# Nanobody mutations against integrin alpha-X

The target is integrin alpha-X: MKKINFFPRTKSEAMEIANEYIASKDGLAYDMDMSVDEAKANAKIVCKNLTLTVTCDGESPLKLYYKYED

The starting nanobody, numbered sequentially like the target: QVQLVESGGGLVQAGGSLRLACIASGRTSGINEVAWFRQAPGKEREFVAAIEWSGGNTYYGESVKGRFTISRDNAKNTVYLQMNRLKPEDTAVYFCAAEKYDEESGNPYSAVVFWGQGTQVTVSS

Structure prediction before any mutation:
């Protein structure tokens, strides 16, 4: 099991973390109580104001606060 | 669970210095990293500086590198931001944020970020 870094250095690192969170059975799927396939189909990533947000079904279970645009 | 309070803000002339403090209280075990961000009216939030709780690695935004220093007091739950050679463009509300892991949760993605209420820094010419 991998602990998330909520202050990644760059937007690219934040995206990498978000994608892993969406793909993991212990990530978005677990937080939303759905299958991994459902989580992948319904997840959206929004990057704004040095913040990456993963949304799913109107919820925002993950927010990452990156330091730099790249 | 964790309360962060910023202090040390105020009005200072260009070229001056200020030291901000981010004081953590409550259930502070498990804090992993503390970061400072700032936001001026009508602008997007900007990363200022961060310090890792273990190992003490520090990171700085390009606009403040060489002028600002982030540090931590090992005897207190306090992170400092020393701001030197202040410029009018440093005027903003400064926020600290702490990343904390909840070791009692069974979910490896269960960390949270706590934010302070912010402290105003105003640099006059």
């Amino acid at each position: 099991m991998k602990k998330i870094n909520f202050f990644p250095r760059t937007k690219s690192e934040a995206m990498e973390i978000a994608n892993e969170y969406i793909a993991s059975k212990d990530g978005l799927a677990y937080d939303m109580d759905m299958s991994v396939d459902e989580a992948k189909a319904n997840a959206k990533i929004v990057c704004k104001n040095l913040t990456l947000t993963v949304t799913c079904d109107g919820e925002s279970p993950l927010k990452l606060y990156y330091k730099y645009e790249d | 669970q964790v309360q962060l309070v910023e202090s040390g803000g105020g009005l200072v002339q260009a070229g001056g210095s200020l030291r901000l403090a981010c004081i953590a209280s409550g259930r502070t075990s498990g804090i992993n990293e503390v970061a400072w961000f700032r936001q001026a009216p009508g602008k997007e939030r900007e990363f200022v500086a961060a310090i890792e709780w273990s190992g003490g690695n520090t990171y700085y935004g390009e606009s403040v590198k060489g002028r600002f220093t982030i540090s931590r007091d090992n005897a207190k739950n306090t992170v400092y931001l020393q701001m030197n050679r202040l410029k009018p463009e440093d005027t903003a509300v400064y926020f600290c944020a702490a990343e904390k892991y909840d070791e009692e949760s069974g979910n490896p993605y269960s960390a949270v970020v706590f934010w302070g209420q912010g402290t105003q820094v105003t640099v006059s010419s």

All structures and binding effects here are computed predictions, not measurements.

## E33R + E99D + Y109T

In the starting template, CDR1's E33 touches target F7 and forms a salt bridge with target K67. In CDR3, E99 contacts target F6 and F7 and hydrogen-bonds to the F6 backbone, while Y109 covers target I4, Y21, S24, D26 and G27.

The variant is predicted to bind more weakly and has no reliable pose. Arginine may repel target K67, but the three mutations cannot be judged separately.

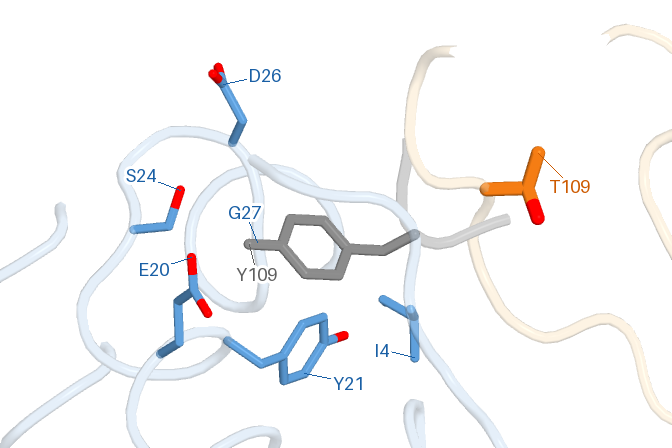
Y109T near target I4, Y21 and D26, with the old side chain gray, the new one orange and target residues blue. The close-ups each come from a single predicted structure, whose polar contacts are dashed; only those that persist from model to model count as bonds in the text.

## A97K

The methyl group of A97, in CDR3, rests against target F7. Lysine here is predicted to be harmful, and the complex cannot be modelled with confidence. A long, charged side chain probably fits poorly against the nonpolar ring.

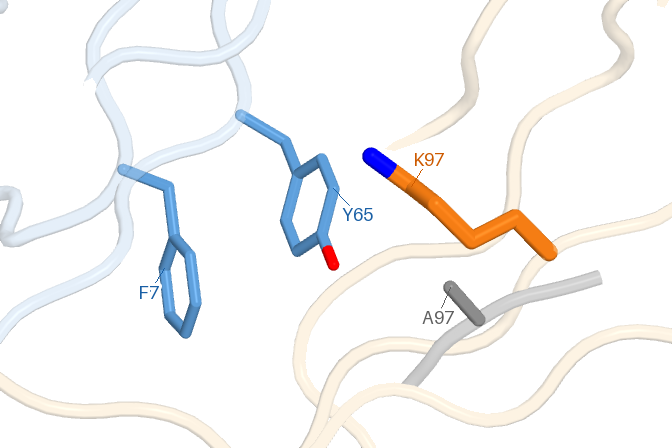
A97K beside target F7 and Y65.

## Y59M + N107V + V113Y

CDR2's Y59 lies against target R9 and K67. In CDR3, N107 touches target Y30 and hydrogen-bonds to target D31, and V113 sits among target F6, F7 and Y65.

This variant comes out behind in the prediction, with its placement uncertain. Valine cannot make asparagine's hydrogen bond, and tyrosine may crowd the aromatic cluster.

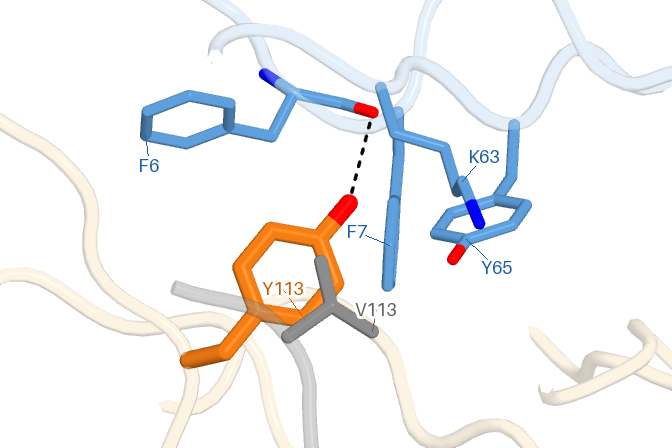
V113Y with target F6, F7, K63 and Y65.

## A35Y + Y101K + A111L

A35 in CDR1 meets target F7, while CDR3's Y101 and A111 touch target K3 and F6, respectively. The predicted effect is negative, and no dependable pose emerges. Enlarging both alanines could obstruct the target's phenylalanines, and the new lysine brings a like charge toward target K3.

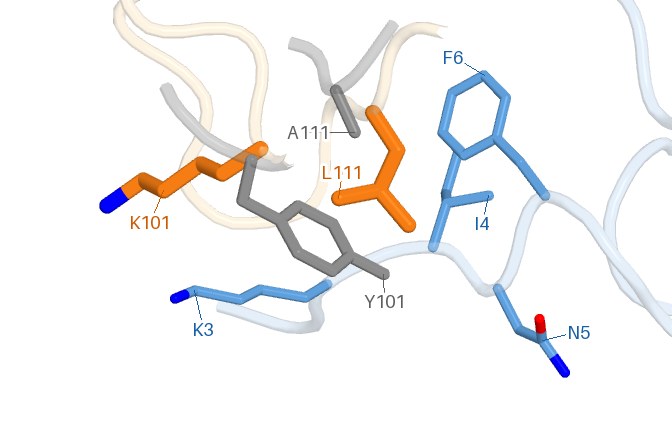
Y101K + A111L, overlaid on the template's pose, near target K3, I4 and F6.

## E33S + Y59L + Y101R

These mutations replace the binder's contacts with basic target residues: E33 with K67, Y59 with R9 and K67, and Y101 with K3. The variant is inferior by the score and lacks a trustworthy pose. Removing an acid and adding a base plausibly suits this positively charged surface poorly.

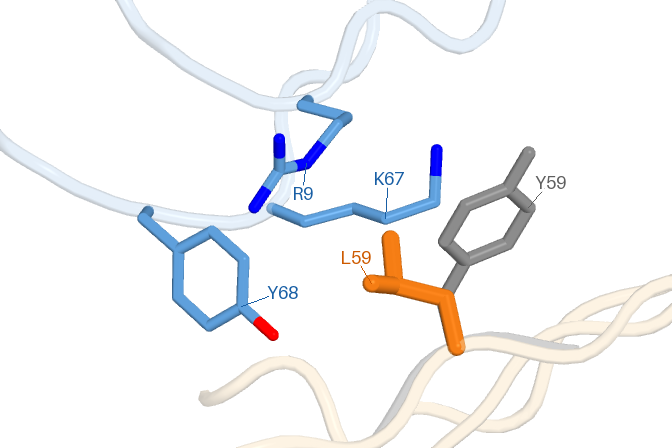
Y59L near target R9, K67 and Y68.

## P108K

P108 in CDR3 only grazes target residues M1 through I4 and D26. With lysine, the nanobody is predicted to bind more tightly, and this variant becomes the template.

K108 lies against target M1, while binder Y109 loses its contact with target S24. No new salt bridge appears. The gain may come from the M1 contact or from releasing proline's constraint on the loop.

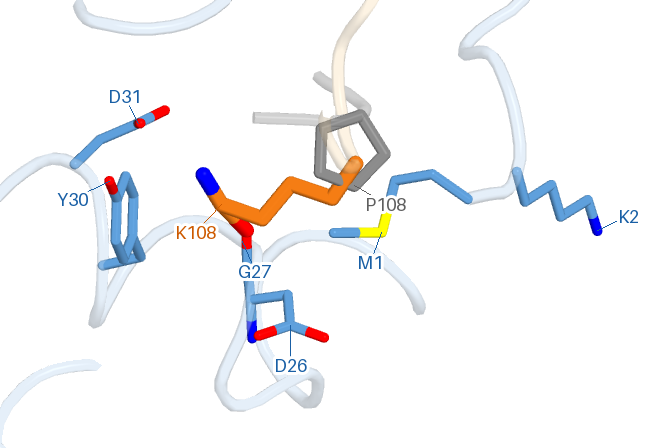
P108K with target M1, K2, D26 and Y30.

## A35V + K108P + Y109L + A111G

In the template, A35 touches target F7, K108 touches target M1, and A111 touches target F6. Y109 spans target I4, Y21, D26 and G27. The variant, which restores the original proline, comes out far ahead in the prediction and becomes the template.

V35 keeps the F7 contact, and L109 settles against target M1 and I4. P108 only skims the target's N-terminus, G111 just brushes F6, and binder A50 now reaches target K67. Valine may fill the space beside F7 better, while leucine and glycine may let CDR3 fit the nonpolar N-terminal residues more closely. No single mutation can take the credit.

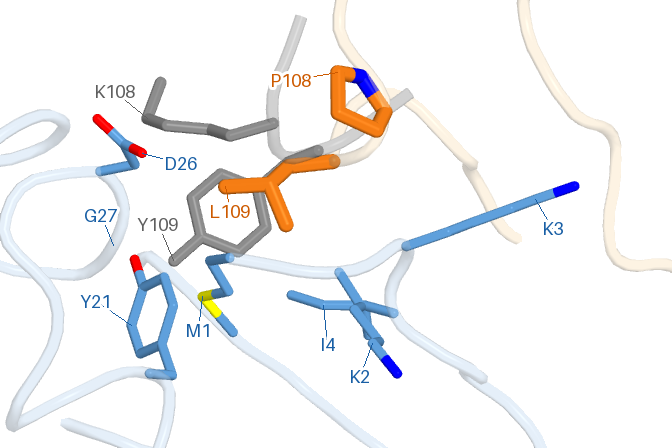
Y109L + K108P near target M1, I4, Y21 and D26.

## E104D + S110G + V112T

None of these CDR3 residues has a steady target contact in the template. The predicted effect is positive, and all three mutations are carried forward.

D104 and G110 still make no steady contact, and T112 only grazes target F6. The notable changes are in their neighbors: P108 meets target Y30, and L109 gains contact with target F6 and a backbone-to-backbone hydrogen bond with target I4. The benefit therefore seems indirect, perhaps because a second glycine lets the loop adopt a better shape.

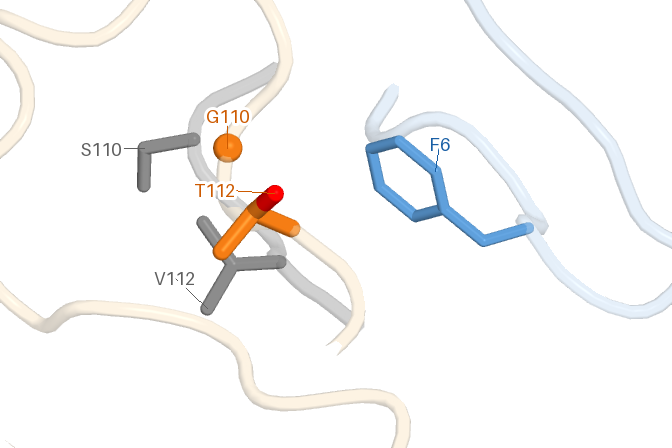
V112T + S110G near target F6.

## A97V + E99M + Y101W

A97 touches target F7, and E99 lies against target F6 and F7. Y101 now contacts target K3 and F6 and hydrogen-bonds to the target's I4 backbone. The variant is predicted to bind much more weakly.

V97 retains F7, M99 adds target N5 to its contacts, and W101 touches K3 and I4 without the tyrosine's hydrogen bond. Binder L109 gains target M1 but loses target L62 and its own backbone bond to I4. The added nonpolar bulk appears to disturb the loop's fit along the target backbone.

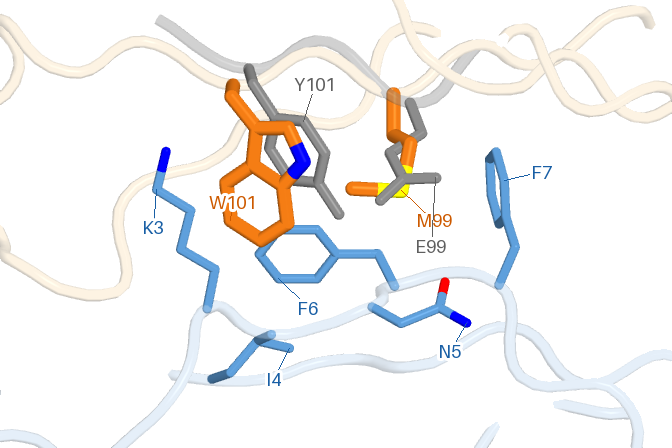
E99M + Y101W beside target K3, I4, N5, F6 and F7.

## E33L + Y101R + L109S + V113A

E33 pairs with target K67, and Y101 and L109 both hydrogen-bond to target I4. L109 also nestles among target I4, F6, Y21 and L62, while V113 contacts target F6, F7 and Y65.

The combination is predicted to be very harmful, leaving no credible pose. It removes the salt bridge, the tyrosine hydroxyl and much nonpolar surface at once, and any of these could matter.

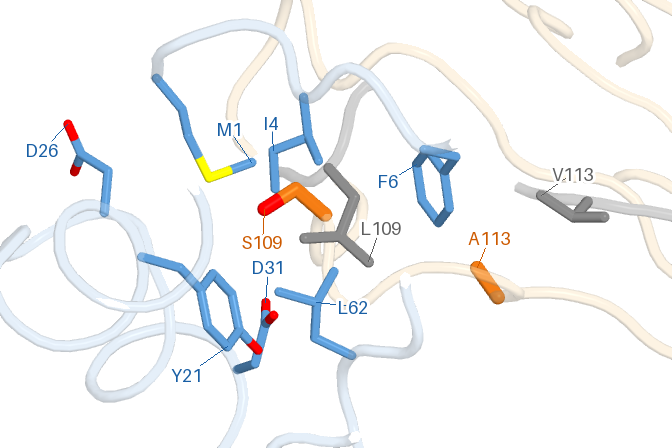
L109S + V113A with target I4, F6, Y21 and L62.

## V35L

V35 sits against target F7, and leucine adds just one carbon. This variant falls far behind in the prediction, with no well-defined pose. Since both side chains are nonpolar, shape is the likely problem: the site seems to accommodate valine but not leucine's longer reach.

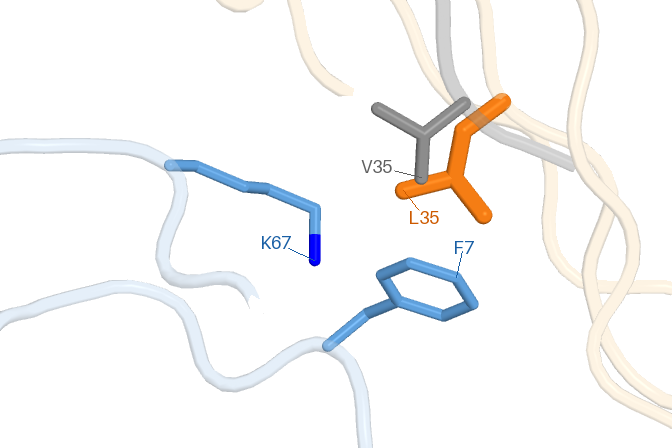
V35L beside target F7 and K67.

## Y59M + Y101F + G111I + V113I

Y59 now only brushes target K67 and Y68, as G111 does target F6. Y101 bonds to the target's I4 backbone, and V113 contacts target F6, F7 and Y65. The variant is far inferior by the score.

M59 rests on target R9, K67 and Y68, I111 meets target K3 and F6, and I113 keeps valine's partners. However, F101 has no hydroxyl and scarcely reaches K3, and L109 loses its backbone bond. Binder F37 and A50 part from target L50 and K67, respectively, and binder E44 approaches the like-charged target E69. The new contacts apparently come at the expense of the overall fit.

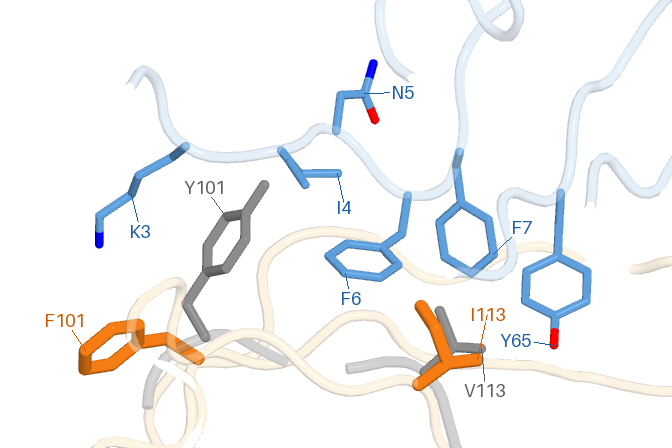
V113I + Y101F near target K3, I4, F6, F7 and Y65.

## V35D + E99K + Y101R

V35 touches target F7, E99 touches target F6 and F7, and Y101 touches target K3, I4 and F6. The predicted effect is strongly negative, and the binding mode is unresolved. Aspartate would place a charge against F7, and the two basic side chains may be repelled by the target's lysines.

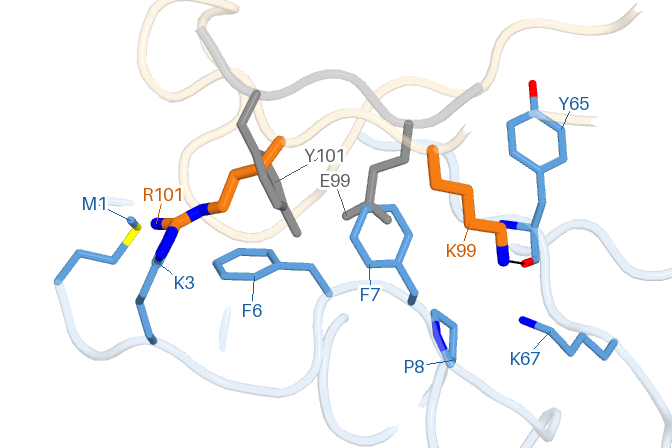
E99K + Y101R with target K3, F6, F7 and K67.

## E33L + Y59S + A97D + L109F

E33 and A97 contact target F7, with E33 also pairing with target K67. Y59 skims target K67 and Y68, and L109 holds target I4, F6, Y21 and L62. Much weaker binding is predicted for this variant.

The pose shifts. L33 and S59 touch F7, D97 moves to target Y65, and F109 contacts target I4, E20, Y21, S24 and G27, without the backbone bond. Binder E99 gains a salt bridge to target R9 and a hydrogen bond to the Y65 backbone, but V35 leaves F7 and framework R45 loses hydrogen bonds to target N49 and T51. The new polar contacts do not seem to repay those losses.

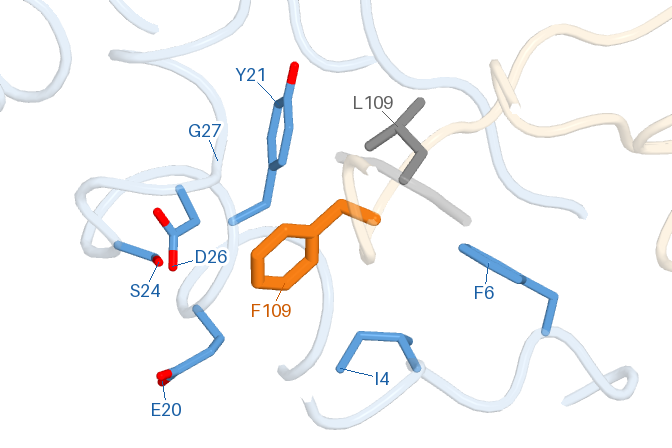
L109F near target I4, E20, Y21 and S24.

## E99D

E99 lies against target F6 and F7, and aspartate keeps its charge on a shorter side chain. The mutation is predicted to be harmful.

D99 retains both contacts and even hydrogen-bonds to the F6 backbone. Yet binder L109 loses target F6, L62 and its backbone bond to I4. The shorter acid may draw CDR3 into a shape that costs more elsewhere than it gains locally.

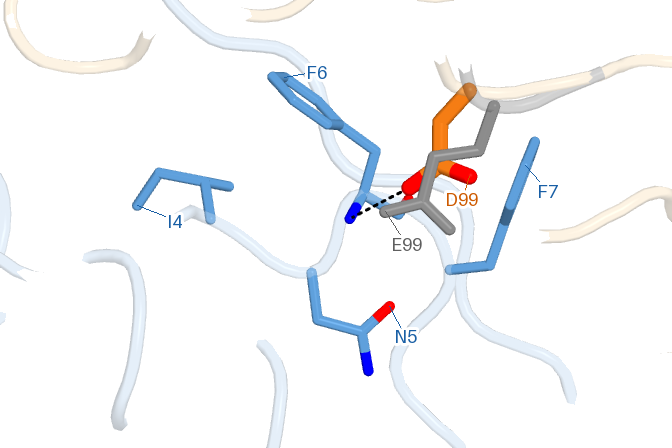
E99D beside target I4, N5, F6 and F7.

## E33L + A98L + E99F + L109F

E33 and E99 both contact target F7, which CDR3's A98 only grazes. E33 also pairs with target K67, and L109 bonds to target I4. The variant comes out far behind in the prediction and cannot be placed reliably. Crowding and the lost salt bridge are both plausible causes.

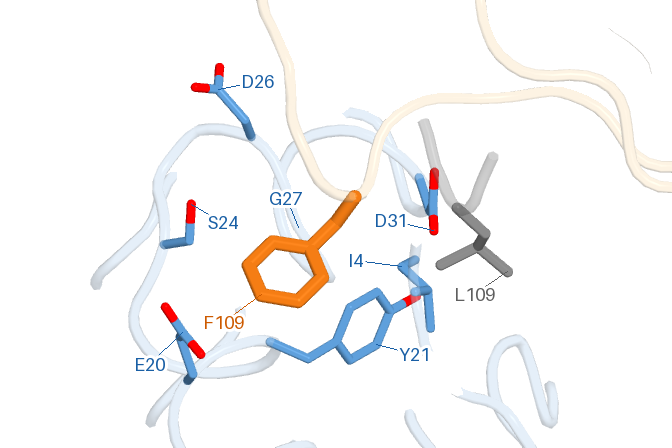
L109F with target I4, Y21, D26 and D31.

## E33D + V35T + Y59W + G111S

E33 and V35 touch target F7, with E33 also reaching target K67. Y59 lightly contacts K67 and Y68 on the target, and G111 skims its F6. By the score, this variant is greatly inferior, and its pose is uncertain.

Although the mutations look conservative, aspartate shortens the reach to K67, threonine puts a hydroxyl by F7, and the other two add bulk. Their individual costs are unknown.

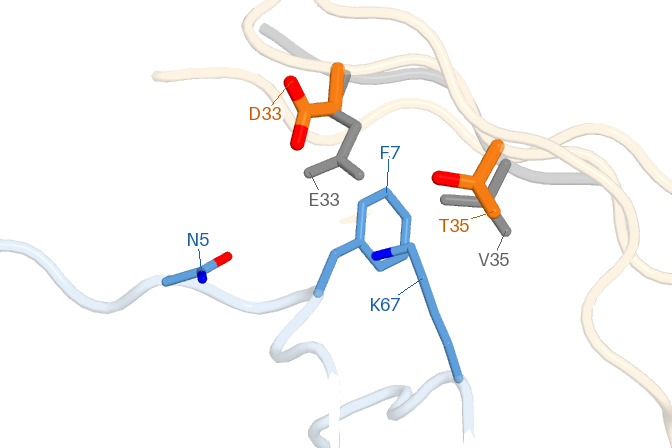
E33D + V35T near target N5, F7 and K67.

## Y101G + L109A + T112S

Y101 and L109 both hydrogen-bond to target I4 and contact target F6, which T112 just brushes. The variant is predicted to bind more weakly.

G101 has no steady contact, A109 only skims target M1 through I4, and S112 still grazes F6. Both hydrogen bonds to I4 disappear, suggesting that even L109's backbone bond relies on side chains to position the loop.

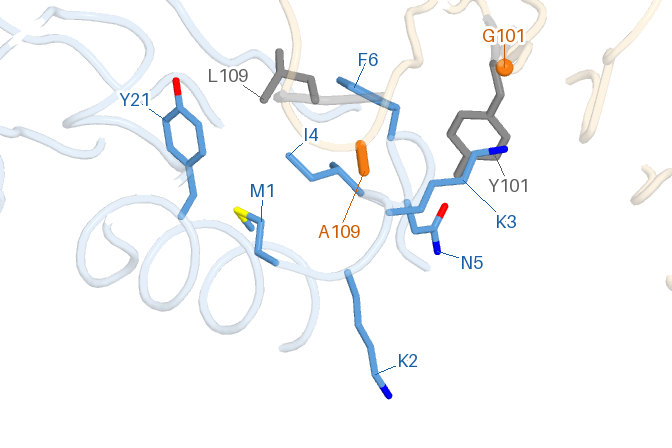
L109A + Y101G near target M1, K3, I4, F6 and Y21.

## E33G + A97G + Y101F + G111A

E33 and A97 touch target F7, and E33 pairs with target K67. Y101 bonds to target I4, and G111 lies close to target F6. The predicted effect is large and negative, with no convincing pose. The glycines remove side chains from around F7 and the salt bridge with them, while phenylalanine lacks the hydroxyl, so several losses probably combine.

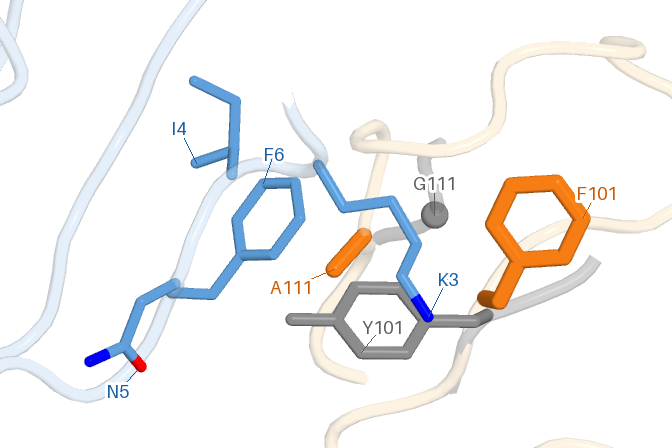
Y101F + G111A, overlaid on the template's pose, near target K3, I4, N5 and F6.

## The final design and what the target favors

The best design carries A35V + E104D + Y109L + S110G + A111G + V112T. It has a confidently modelled interface and is predicted to bind much more tightly than the starting nanobody.

Its sequence: QVQLVESGGGLVQAGGSLRLACIASGRTSGINEVVWFRQAPGKEREFVAAIEWSGGNTYYGESVKGRFTISRDNAKNTVYLQMNRLKPEDTAVYFCAAEKYDEDSGNPLGGTVFWGQGTQVTVSS

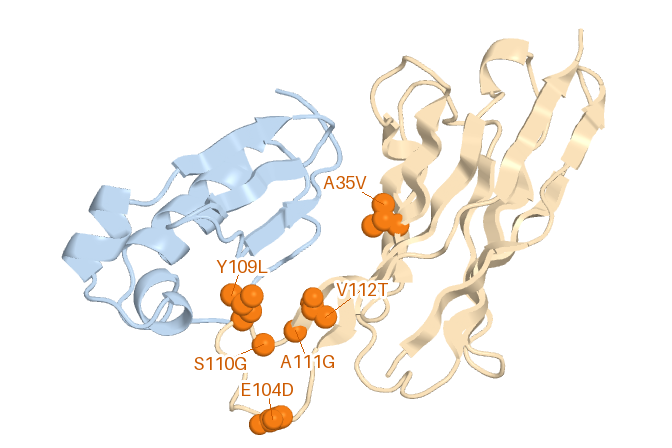
The final complex, with the target pale blue, the nanobody pale orange and side chains that differ from the start as orange spheres.

The predictions favor a close fit around target F6 and F7, using compact nonpolar side chains at binder V35, A97 and V113, with glutamate at 99. Single mutations give the clearest warnings: avoid leucine at 35, lysine at 97 and aspartate at 99.

Along the target's N-terminal loop, they favor binder Y101, whose hydroxyl can bond to the I4 backbone, and L109, which pairs a backbone hydrogen bond with nonpolar contacts to target I4, F6, Y21 and L62. Glycines at binder 110 and 111 may permit that arrangement, though this evidence comes from combined mutations.

Elsewhere, the favored design keeps binder E33 paired with target K67, and framework R45 hydrogen-bonded to target N49 and T51. Binder aromatics complete the interface: F37 and W115 against target Y65, and F47 and Y60 at target Y68.

Overall, the predictions disfavor further bulk around the two phenylalanines, positive charge facing target K3 or K67, and new contacts gained at the cost of the hydrogen bonds to target I4.